# Mutating a nanobody against the signal recognition particle 19 kDa protein

Target, the signal recognition particle 19 kDa protein from the TACK group: MLGDRDRVIIYPCYFDSTKSEAKGRKVPKKLAFPSPKIDEIFQAAQELNLDPIIEDKPHPSWWWEETSRISIRKVASKRKLLLMLAQKILEKRRKRT

Starting nanobody (numbered sequentially, with no antibody scheme): QVQLQESGGGLVQAGGSLRLSCAASRSLSLFRQLNWYRQPPGMQRELVATILRKGTTLYADSVKGRFTISRDRARNTVYLQMNSLKPEDTGVYYCNAVEINPATGETNYYWGQGTQVTVSS

Computed backbone of the complex, before any changes:
């Protein structure tokens, strides 16, 4: 059984190339990309065996914002995990036709 | 406590189909996420399919287009329809449910005992 209780929370904006770091991006711009989707982050986390869990949190004050986030196993520092996810997603984007 | 019981595994030839079932002892509406994992021989357990409370389904790339996760809320049962099976799909398949405890906010994980799927070439 997976008994790892340590997890990290990943928001799509962490990878968004259209955002400054002050506005939520957490990877270098060369590892960011436009319009990050929760599905592609989930699939990257699956391939890295990070046991992703998608969490919906309603924001009654922000009608235009739907906060979907992903919880993953903390098998390394959050920074290292973000870089691994970003690289995997960029790799997967390059392979699309 | 939540109990999950898988069934429907077995031996099948490549190209064949199986349907796995996972009966839950509680209402499926309690769970934020319902998953199928598999553990191939000698490898780590991997997530293959997910259905969210709202009905959205997500799949590992290796099974997309071949596997379908679904649920029957009236029967408290989750299904995994597996078509076009390949030898690399061999492994123990586990049902998993994720609950966010409403009182504490803690994440609770529930696992079945697993069901063996063997795909011969």
């Amino acid at each position: 059984m997976l008994g790892d209780r340590d997890r990290v929370i990943i928001y799509p904006c962490y990878f968004d190339s259209t955002k400054s770091e002050a506005k939520g991006r957490k990877v270098p711009k060369k590892l960011a990309f436009p319009s990050p989707k929760i599905d592609e982050i989930f699939q990257a986390a699956q391939e890295l065996n990070l046991d992703p869990i998608i969490e919906d949190k309603p924001h009654p004050s922000w009608w235009w914002e739907e906060t979907s986030r992903i919880s993953i196993r903390k098998v390394a520092s959050k920074r290292k995990l973000l870089l691994m996810l970003a690289q995997k997603i960029l790799e997967k984007r390059r392979k699309r036709t | 406590q939540v109990q999950l019981q898988e069934s429907g595994g077995g031996l099948v030839q490549a190209g064949g189909s199986l349907r796995l079932s996972c009966a839950a002892s509680r209402s499926l509406s309690l769970f934020r996420q319902l998953n199928w994992y598999r553990q191939p021989p000698g490898m780590q357990r991997e997530l293959v399919a997910t259905i969210l409370r709202k009905g959205t389904t997500l799949y590992a790339d290796s099974v997309k287009g071949r596997f379908t996760i679904s649920r029957d809320r009236a029967r408290n049962t989750v299904y995994l329809q597996m078509n076009s099976l390949k030898p690399e799909d061999t492994g123990v398949y586990y049902c998993n449910a994720v609950e966010i405890n409403p009182a504490t906010g803690e994440t609770n994980y529930y696992w079945g005992q697993g069901t063996q799927v063997t795909v011969s070439s």

Every structure and binding outcome here was computed, and none was measured.

## Step 1: Y59T

Y59T left computed binding about the same, so the starting design remained the parent sequence. In the binder's CDR2, Tyr59 had only grazed the target's Gln43 and Gln46. Thr59 formed a backbone hydrogen bond to Gln43, but such a bond needs no particular side chain, and the lost ring had apparently contributed little.

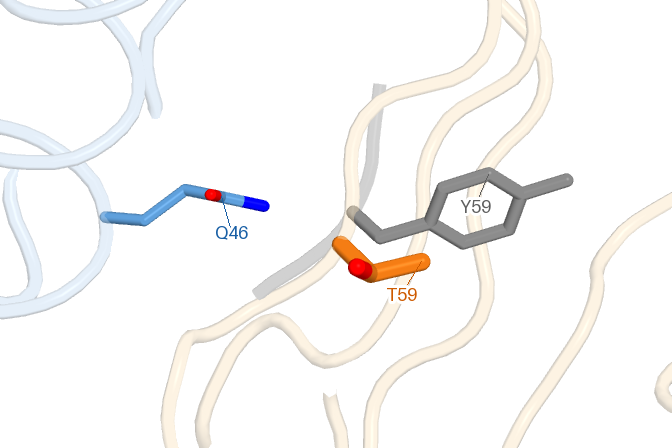
Y59T near the target's Gln46, with the old side chain in gray, the new one in orange and target residues in blue. Dashes in these pictures mark polar contacts in a single prediction; a bond that most other predictions lack is treated as absent in the text.

## Step 2: L58Y

L58Y was predicted to strengthen binding greatly and became the parent sequence. Leu58, in CDR2, had rested against the target's helical Asp39 and Phe42 and against Ile54 on a strand. Tyr58 kept those contacts and added a hydrogen bond to Asp39. Tyrosine plausibly suited this mixed patch because it offers a ring to hydrophobic neighbors and a hydroxyl to a carboxylate. Elsewhere, the binder's Leu47 gained a backbone hydrogen bond to target Gln46, and its Tyr109 reached target Gly3.

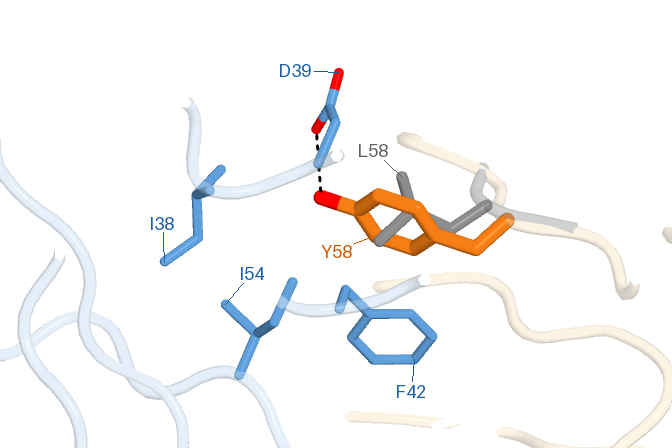
L58Y beside the target's Ile38, Asp39, Phe42 and Ile54.

## Step 3: N96I

Computed binding went down with N96I, and it was dropped. At the base of CDR3, Ile96 sat against the target's Leu2, which Asn96 had only brushed. However, the binder's Trp111 lost its own contact with Leu2, its Leu47 left target Phe42, and its Gln44 stopped hydrogen bonding to target Asn49. New contacts with the target's Arg7, Asn49 and Asp51 apparently did not compensate, so a sensible hydrophobic pairing may have come at the cost of the surrounding fit.

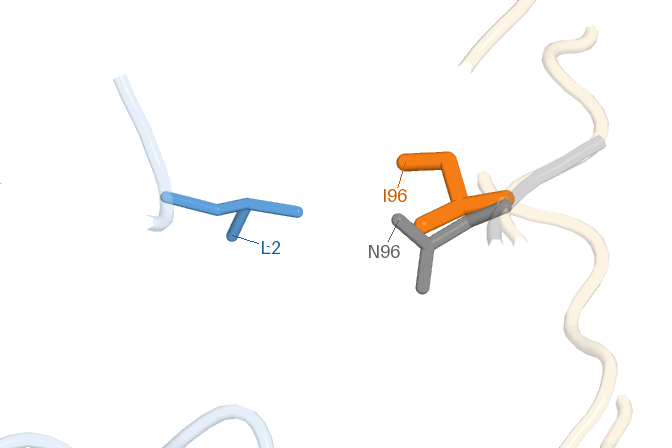
N96I next to the target's Leu2.

## Step 4: Y58W + Y109R

Y58W + Y109R was expected to hurt badly and was discarded. The variant could not be placed reliably on the target. Tryptophan lacked the hydroxyl that binder Tyr58 offered to target Asp39, while arginine put a charge where CDR3's Tyr109 had lain against the target's Leu2, Gly3 and Ile53. Either could have been responsible.

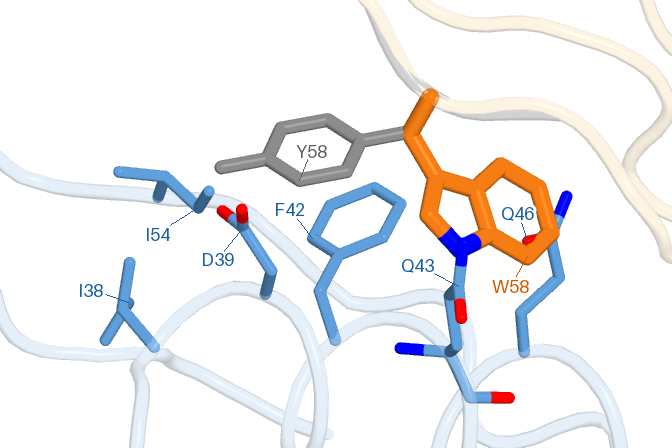
Y58W, with the variant overlaid on the parent's pose, near the target's Asp39, Phe42, Gln43 and Ile54.

## Step 5: R32S + T107I

With R32S + T107I, computed binding went up, and both mutations entered the parent sequence. In CDR1, Ser32 gave up the salt bridge from Arg32 to the target's Asp56 and found no lasting replacement. In CDR3, Ile107 just reached target Glu55, whereas Thr107 had had no stable partner. The binder's Arg45, Leu47 and Ile100 also lost contacts. These changes did not explain the gain, though they showed that the salt bridge was dispensable.

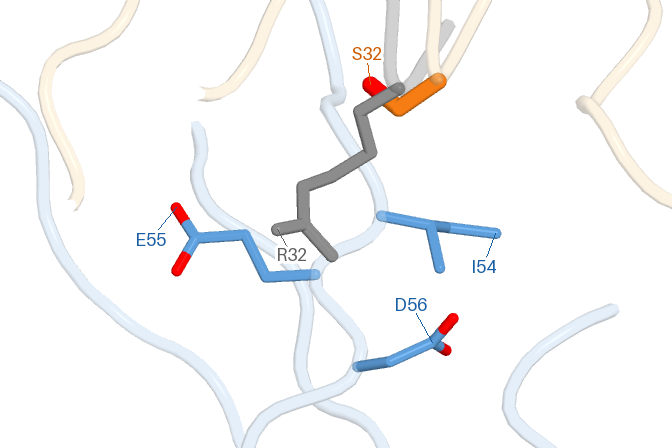
R32S near the target's Ile54, Glu55 and Asp56.

## Step 6: R53K + T57I + E99R + Y109F

R53K + T57I + E99R + Y109F was predicted to strengthen binding, and the whole set was carried forward. Binder positions 53 and 57 in CDR2 and 99 in CDR3 made no persistent target contact before or after. Phe109 stayed on the target's Ile53 and lay against Arg7, where Tyr109 had touched Gly3. The binder's Leu47 regained its backbone hydrogen bond to target Gln46, and its Ile100 returned to target Glu55. A better seating of CDR3 was a possible reason, but no single mutation could be credited.

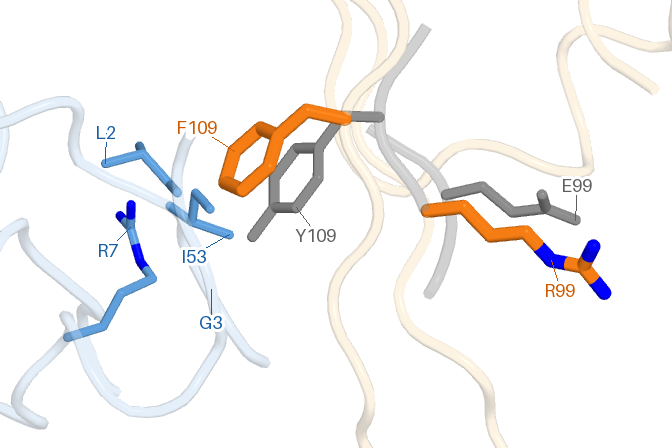
Y109F and E99R with the target's Leu2, Gly3, Arg7 and Ile53.

## Step 7: Q33L + L52F + V98S + F109T

Computed binding fell sharply with Q33L + L52F + V98S + F109T, which was rejected. No trustworthy complex emerged. In the parent sequence, CDR1's Gln33 hydrogen bonded to the backbone of target Pro52 and Ile54, something a leucine side chain cannot do. Binder Leu52 had touched target Ile54, and binder Val98 and Phe109 had covered target Ile53. Enlarging the first and making the others small and polar may have spoiled the fit along this strand, though the individual effects were not separable.

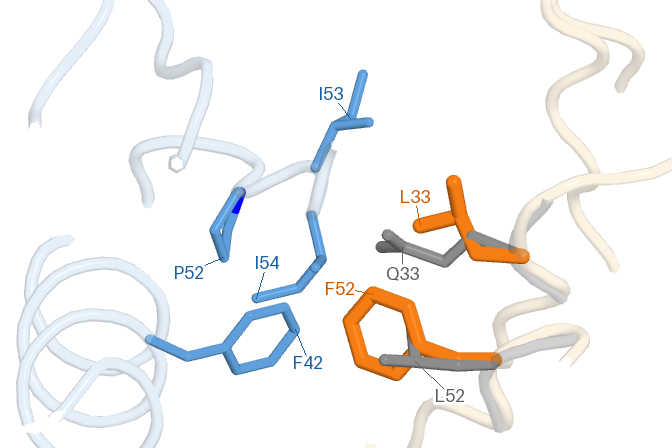
Q33L and L52F, with the variant overlaid on the parent's pose, near the target's Phe42, Pro52, Ile53 and Ile54.

## Step 8: Y58D

Y58D was predicted to weaken binding severely and was not kept. Binder Tyr58 had hydrogen bonded to target Asp39 and leaned on Phe42. With aspartate there, the nanobody adopted a different pose, in which Asp58 touched target Ile53. Losing the ring and bringing a negative charge toward Asp39 probably made the original arrangement unfavorable.

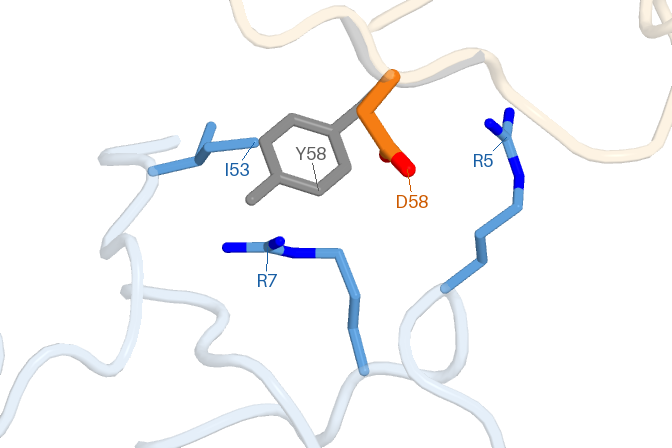
Y58D, with the old binder overlaid on the new pose, near the target's Arg5, Arg7 and Ile53.

## Step 9: Y58D + F109V

Y58D + F109V was expected to hurt a great deal and was set aside. This variant had no dependable pose. Valine offered less surface than binder Phe109 had presented to the target's Arg7 and Ile53, but Y58D had already caused a large predicted loss alone, so little could be concluded about Val109.

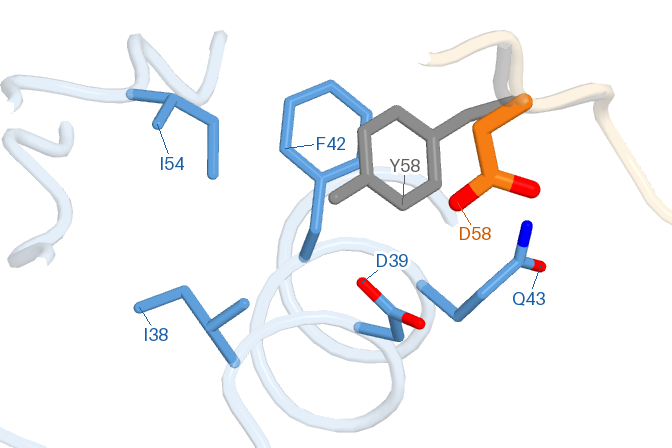
Y58D, with the variant overlaid on the parent's pose, near the target's Asp39, Phe42, Gln43 and Ile54.

## Step 10: Y58I + Y59R + V98L + F109Y

For Y58I + Y59R + V98L + F109Y, computed binding went far down, and the parent sequence stood. The variant's position on the target was too uncertain to assign contacts. Isoleucine could not supply binder Tyr58's hydrogen bond to target Asp39, a likely cost. The other mutations altered the binder residue whose backbone bonded to target Gln43 and residues that lay on target Ile53, so the blame could have been shared.

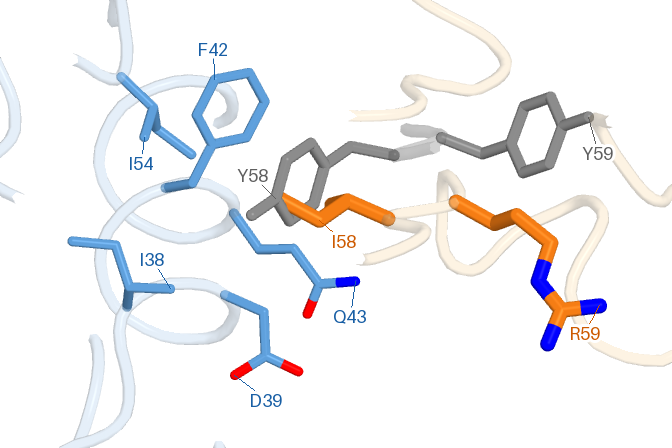
Y58I and Y59R with the target's Asp39, Phe42, Gln43 and Ile54.

## Step 11: I107R

I107R was predicted to make little difference to binding and was not adopted. In the parent sequence, binder Ile107 had settled against the target's Ile53. Arg107 instead formed a salt bridge with Glu55, but also came close to the target's positively charged Arg7 and Arg69. The attraction may have been offset by that repulsion and the lost hydrophobic contact.

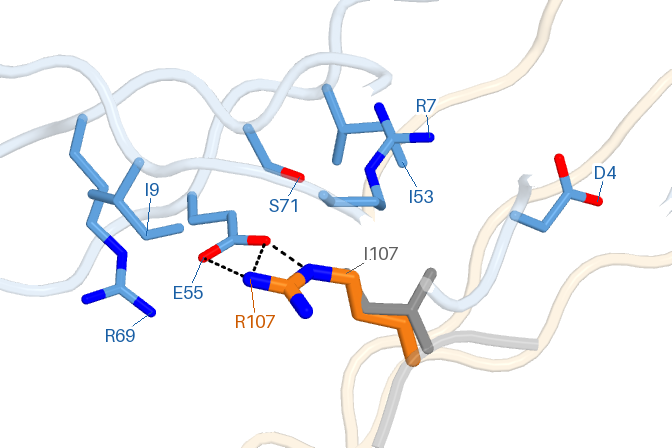
I107R among the target's Arg7, Ile53, Glu55 and Arg69.

## Step 12: L52Q + Y59L + I107W + F109G

L52Q + Y59L + I107W + F109G was predicted to weaken binding greatly and was dropped. Binder Gln52 still touched target Ile54, though with a polar side chain in place of leucine. Leu59 lost the backbone hydrogen bond to target Gln43 and only skimmed Gln46. Trp107 spanned the target's Arg7 and Ile53, while Gly109 let go of both. Poorer contacts in CDR2 or a more flexible CDR3 could have contributed, but neither was tested alone.

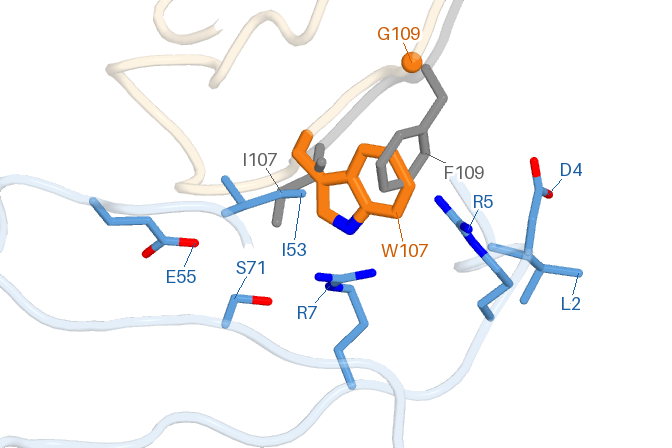
I107W and F109G near the target's Leu2, Arg7, Ile53 and Glu55.

## Step 13: Y58V

Y58V sent computed binding steeply down, so tyrosine stayed. Binder Val58 touched the target's Phe42 and Gln43 but lost both the hydrogen bond and the packing with Asp39. The binder's Leu47 also came off Phe42, while its Gln33 gained contact there. A short hydrophobic side chain seemed unable to span the patch as tyrosine had.

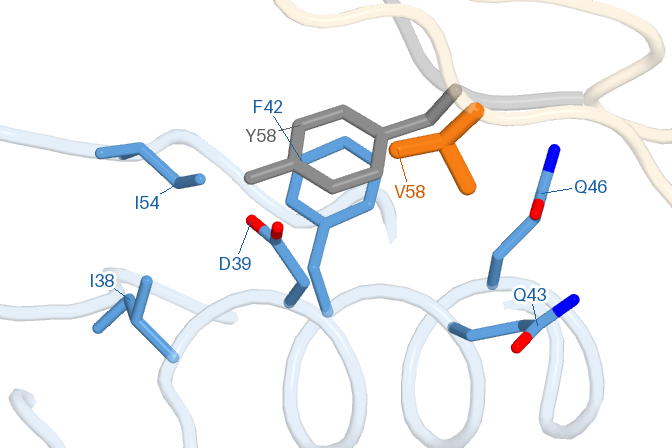
Y58V beside the target's Asp39, Phe42, Gln43 and Ile54.

## Step 14: Y58K + F109Y

Y58K + F109Y was expected to hurt substantially and was rejected. The contacts looked reasonable: binder Lys58 formed a salt bridge with target Asp39 and ran along Phe42 and Ile54. Binder Tyr109 hydrogen bonded to target Arg7 and touched Leu2, Gly3 and Ile53. Since Tyr109 had been tolerated in earlier parents, lysine was the likelier cause, perhaps because a flexible, charged chain replaced a rigid ring poorly.

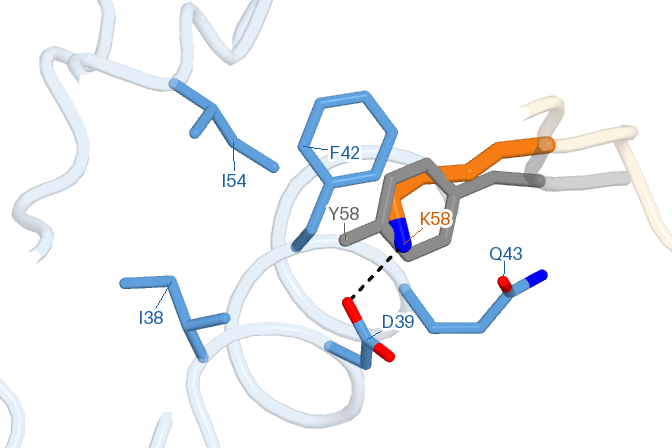
Y58K beside the target's Asp39, Phe42, Gln43 and Ile54.

## Step 15: Y58I

On its own, Y58I was predicted to weaken binding, though less than Y58V, and it was not kept. Like valine, binder Ile58 contacted the target's Phe42 and Gln43 and missed Asp39. The backbone hydrogen bond between binder Leu47 and target Gln46 also disappeared. Isoleucine's extra carbon may have softened the loss, but it offered nothing to the carboxylate.

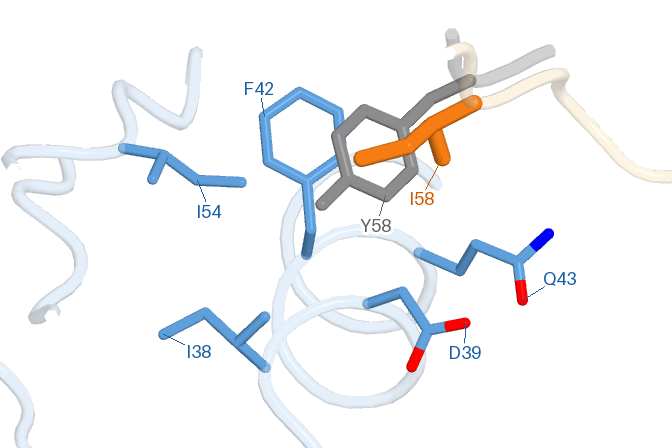
Y58I beside the target's Asp39, Phe42, Gln43 and Ile54.

## Step 16: Y58F + V98L

Computed binding went down a long way with Y58F + V98L, and neither mutation was retained. Binder Phe58 lay against the target's Asp39, Phe42 and Ile54 but could not hydrogen bond to Asp39. Leu98 touched target Ile53 as Val98 had, and the binder's Phe109 and Trp111 picked up target Gly3 and Leu2, respectively. The missing hydroxyl was a likely cost, although the larger residue at 98 may have added to it.

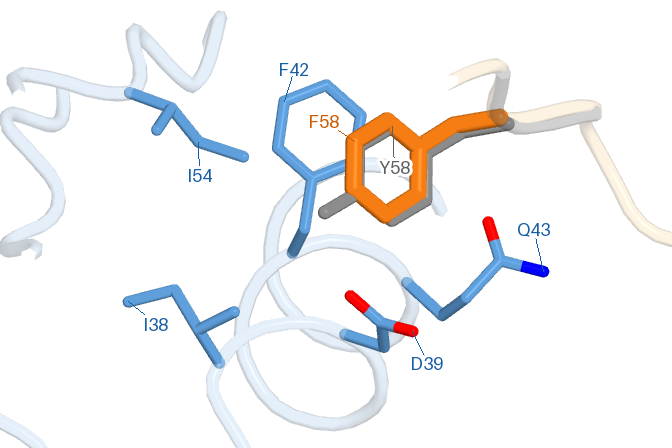
Y58F beside the target's Asp39, Phe42, Gln43 and Ile54.

## Step 17: I107L + F109P

I107L + F109P left computed binding essentially unchanged, and the parent sequence was retained. Binder Pro109 lost Phe109's contacts with the target's Arg7 and Ile53, while Leu107 kept Ile107's contact with Ile53 and extended to Arg7. Leucine may have taken over the ring's role, and an aromatic residue at 109 was evidently not essential in this combination.

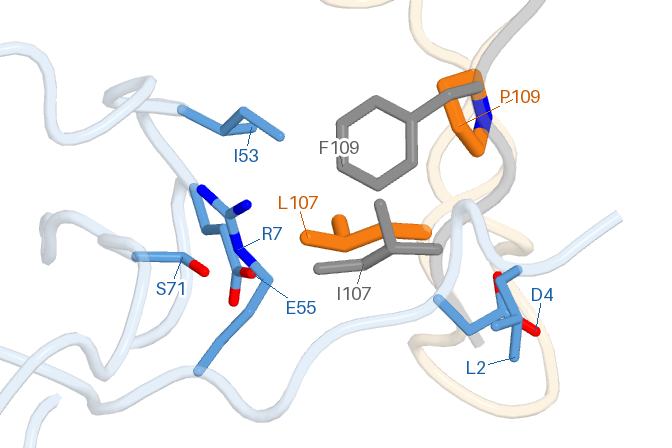
I107L and F109P near the target's Leu2, Arg7, Ile53 and Glu55.

## Step 18: L30I + Y58F

L30I + Y58F was expected to hurt and was discarded. Binder position 30, in CDR1, had no lasting target contact as either residue. Phe58 again sat against the target's Asp39, Phe42 and Ile54 without the hydrogen bond. That pointed to the hydroxyl as important, although an indirect effect of L30I could not be excluded.

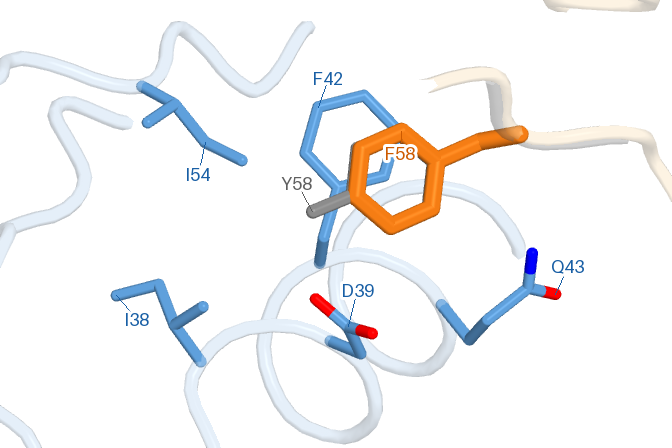
Y58F with the target's Ile38, Asp39, Phe42 and Ile54.

## The best design and what this target wants

The best design came from step 6 and carried R32S + R53K + T57I + L58Y + E99R + T107I + Y109F. It had a confidently modelled interface and was predicted to bind far more strongly than the starting nanobody.

Final sequence: QVQLQESGGGLVQAGGSLRLSCAASRSLSLFSQLNWYRQPPGMQRELVATILKKGTIYYADSVKGRFTISRDRARNTVYLQMNSLKPEDTGVYYCNAVRINPATGEINFYWGQGTQVTVSS

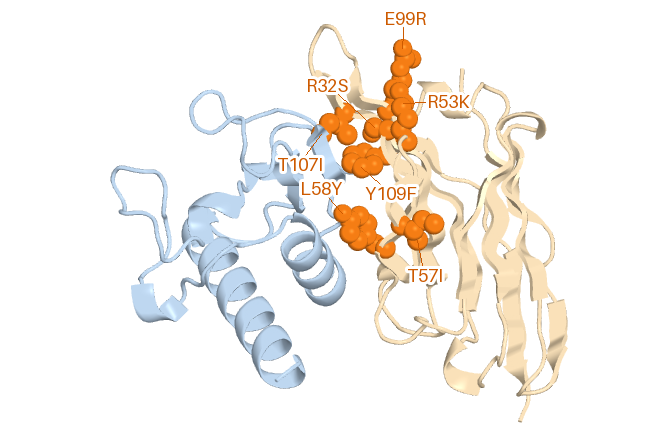
The whole final complex, with the target in pale blue, the binder in pale orange and side chains that differ from the start as orange spheres.

Above all, the predictions favored tyrosine at binder position 58, with its ring against target Phe42 and its hydroxyl available to Asp39. Aliphatic residues and aspartate did worse there, as did every combination containing phenylalanine, tryptophan or lysine at that position.

Around it, the favored design placed binder Leu47 and Thr50 on target Phe42, Leu52 on target Ile54, and Gln33's polar side chain against the backbone of target Pro52 and Ile54. Framework Tyr37, Gln44 and Arg45 hydrogen bonded to the target's Asp51 or Asn49, and binder Lys54 and Asp61 formed salt bridges with target Asp56 and Lys92, respectively. None of these binder residues was varied alone, so their individual importance remained uncertain.

In CDR3, the predictions favored hydrophobic cover for target Ile53, supplied by Val98, Ile107 and Phe109, with some freedom at 107 and 109. They argued against isoleucine at binder position 96, against putting a negative charge beside target Asp39, and against counting on a new salt bridge to pay for lost packing or nearby like charges.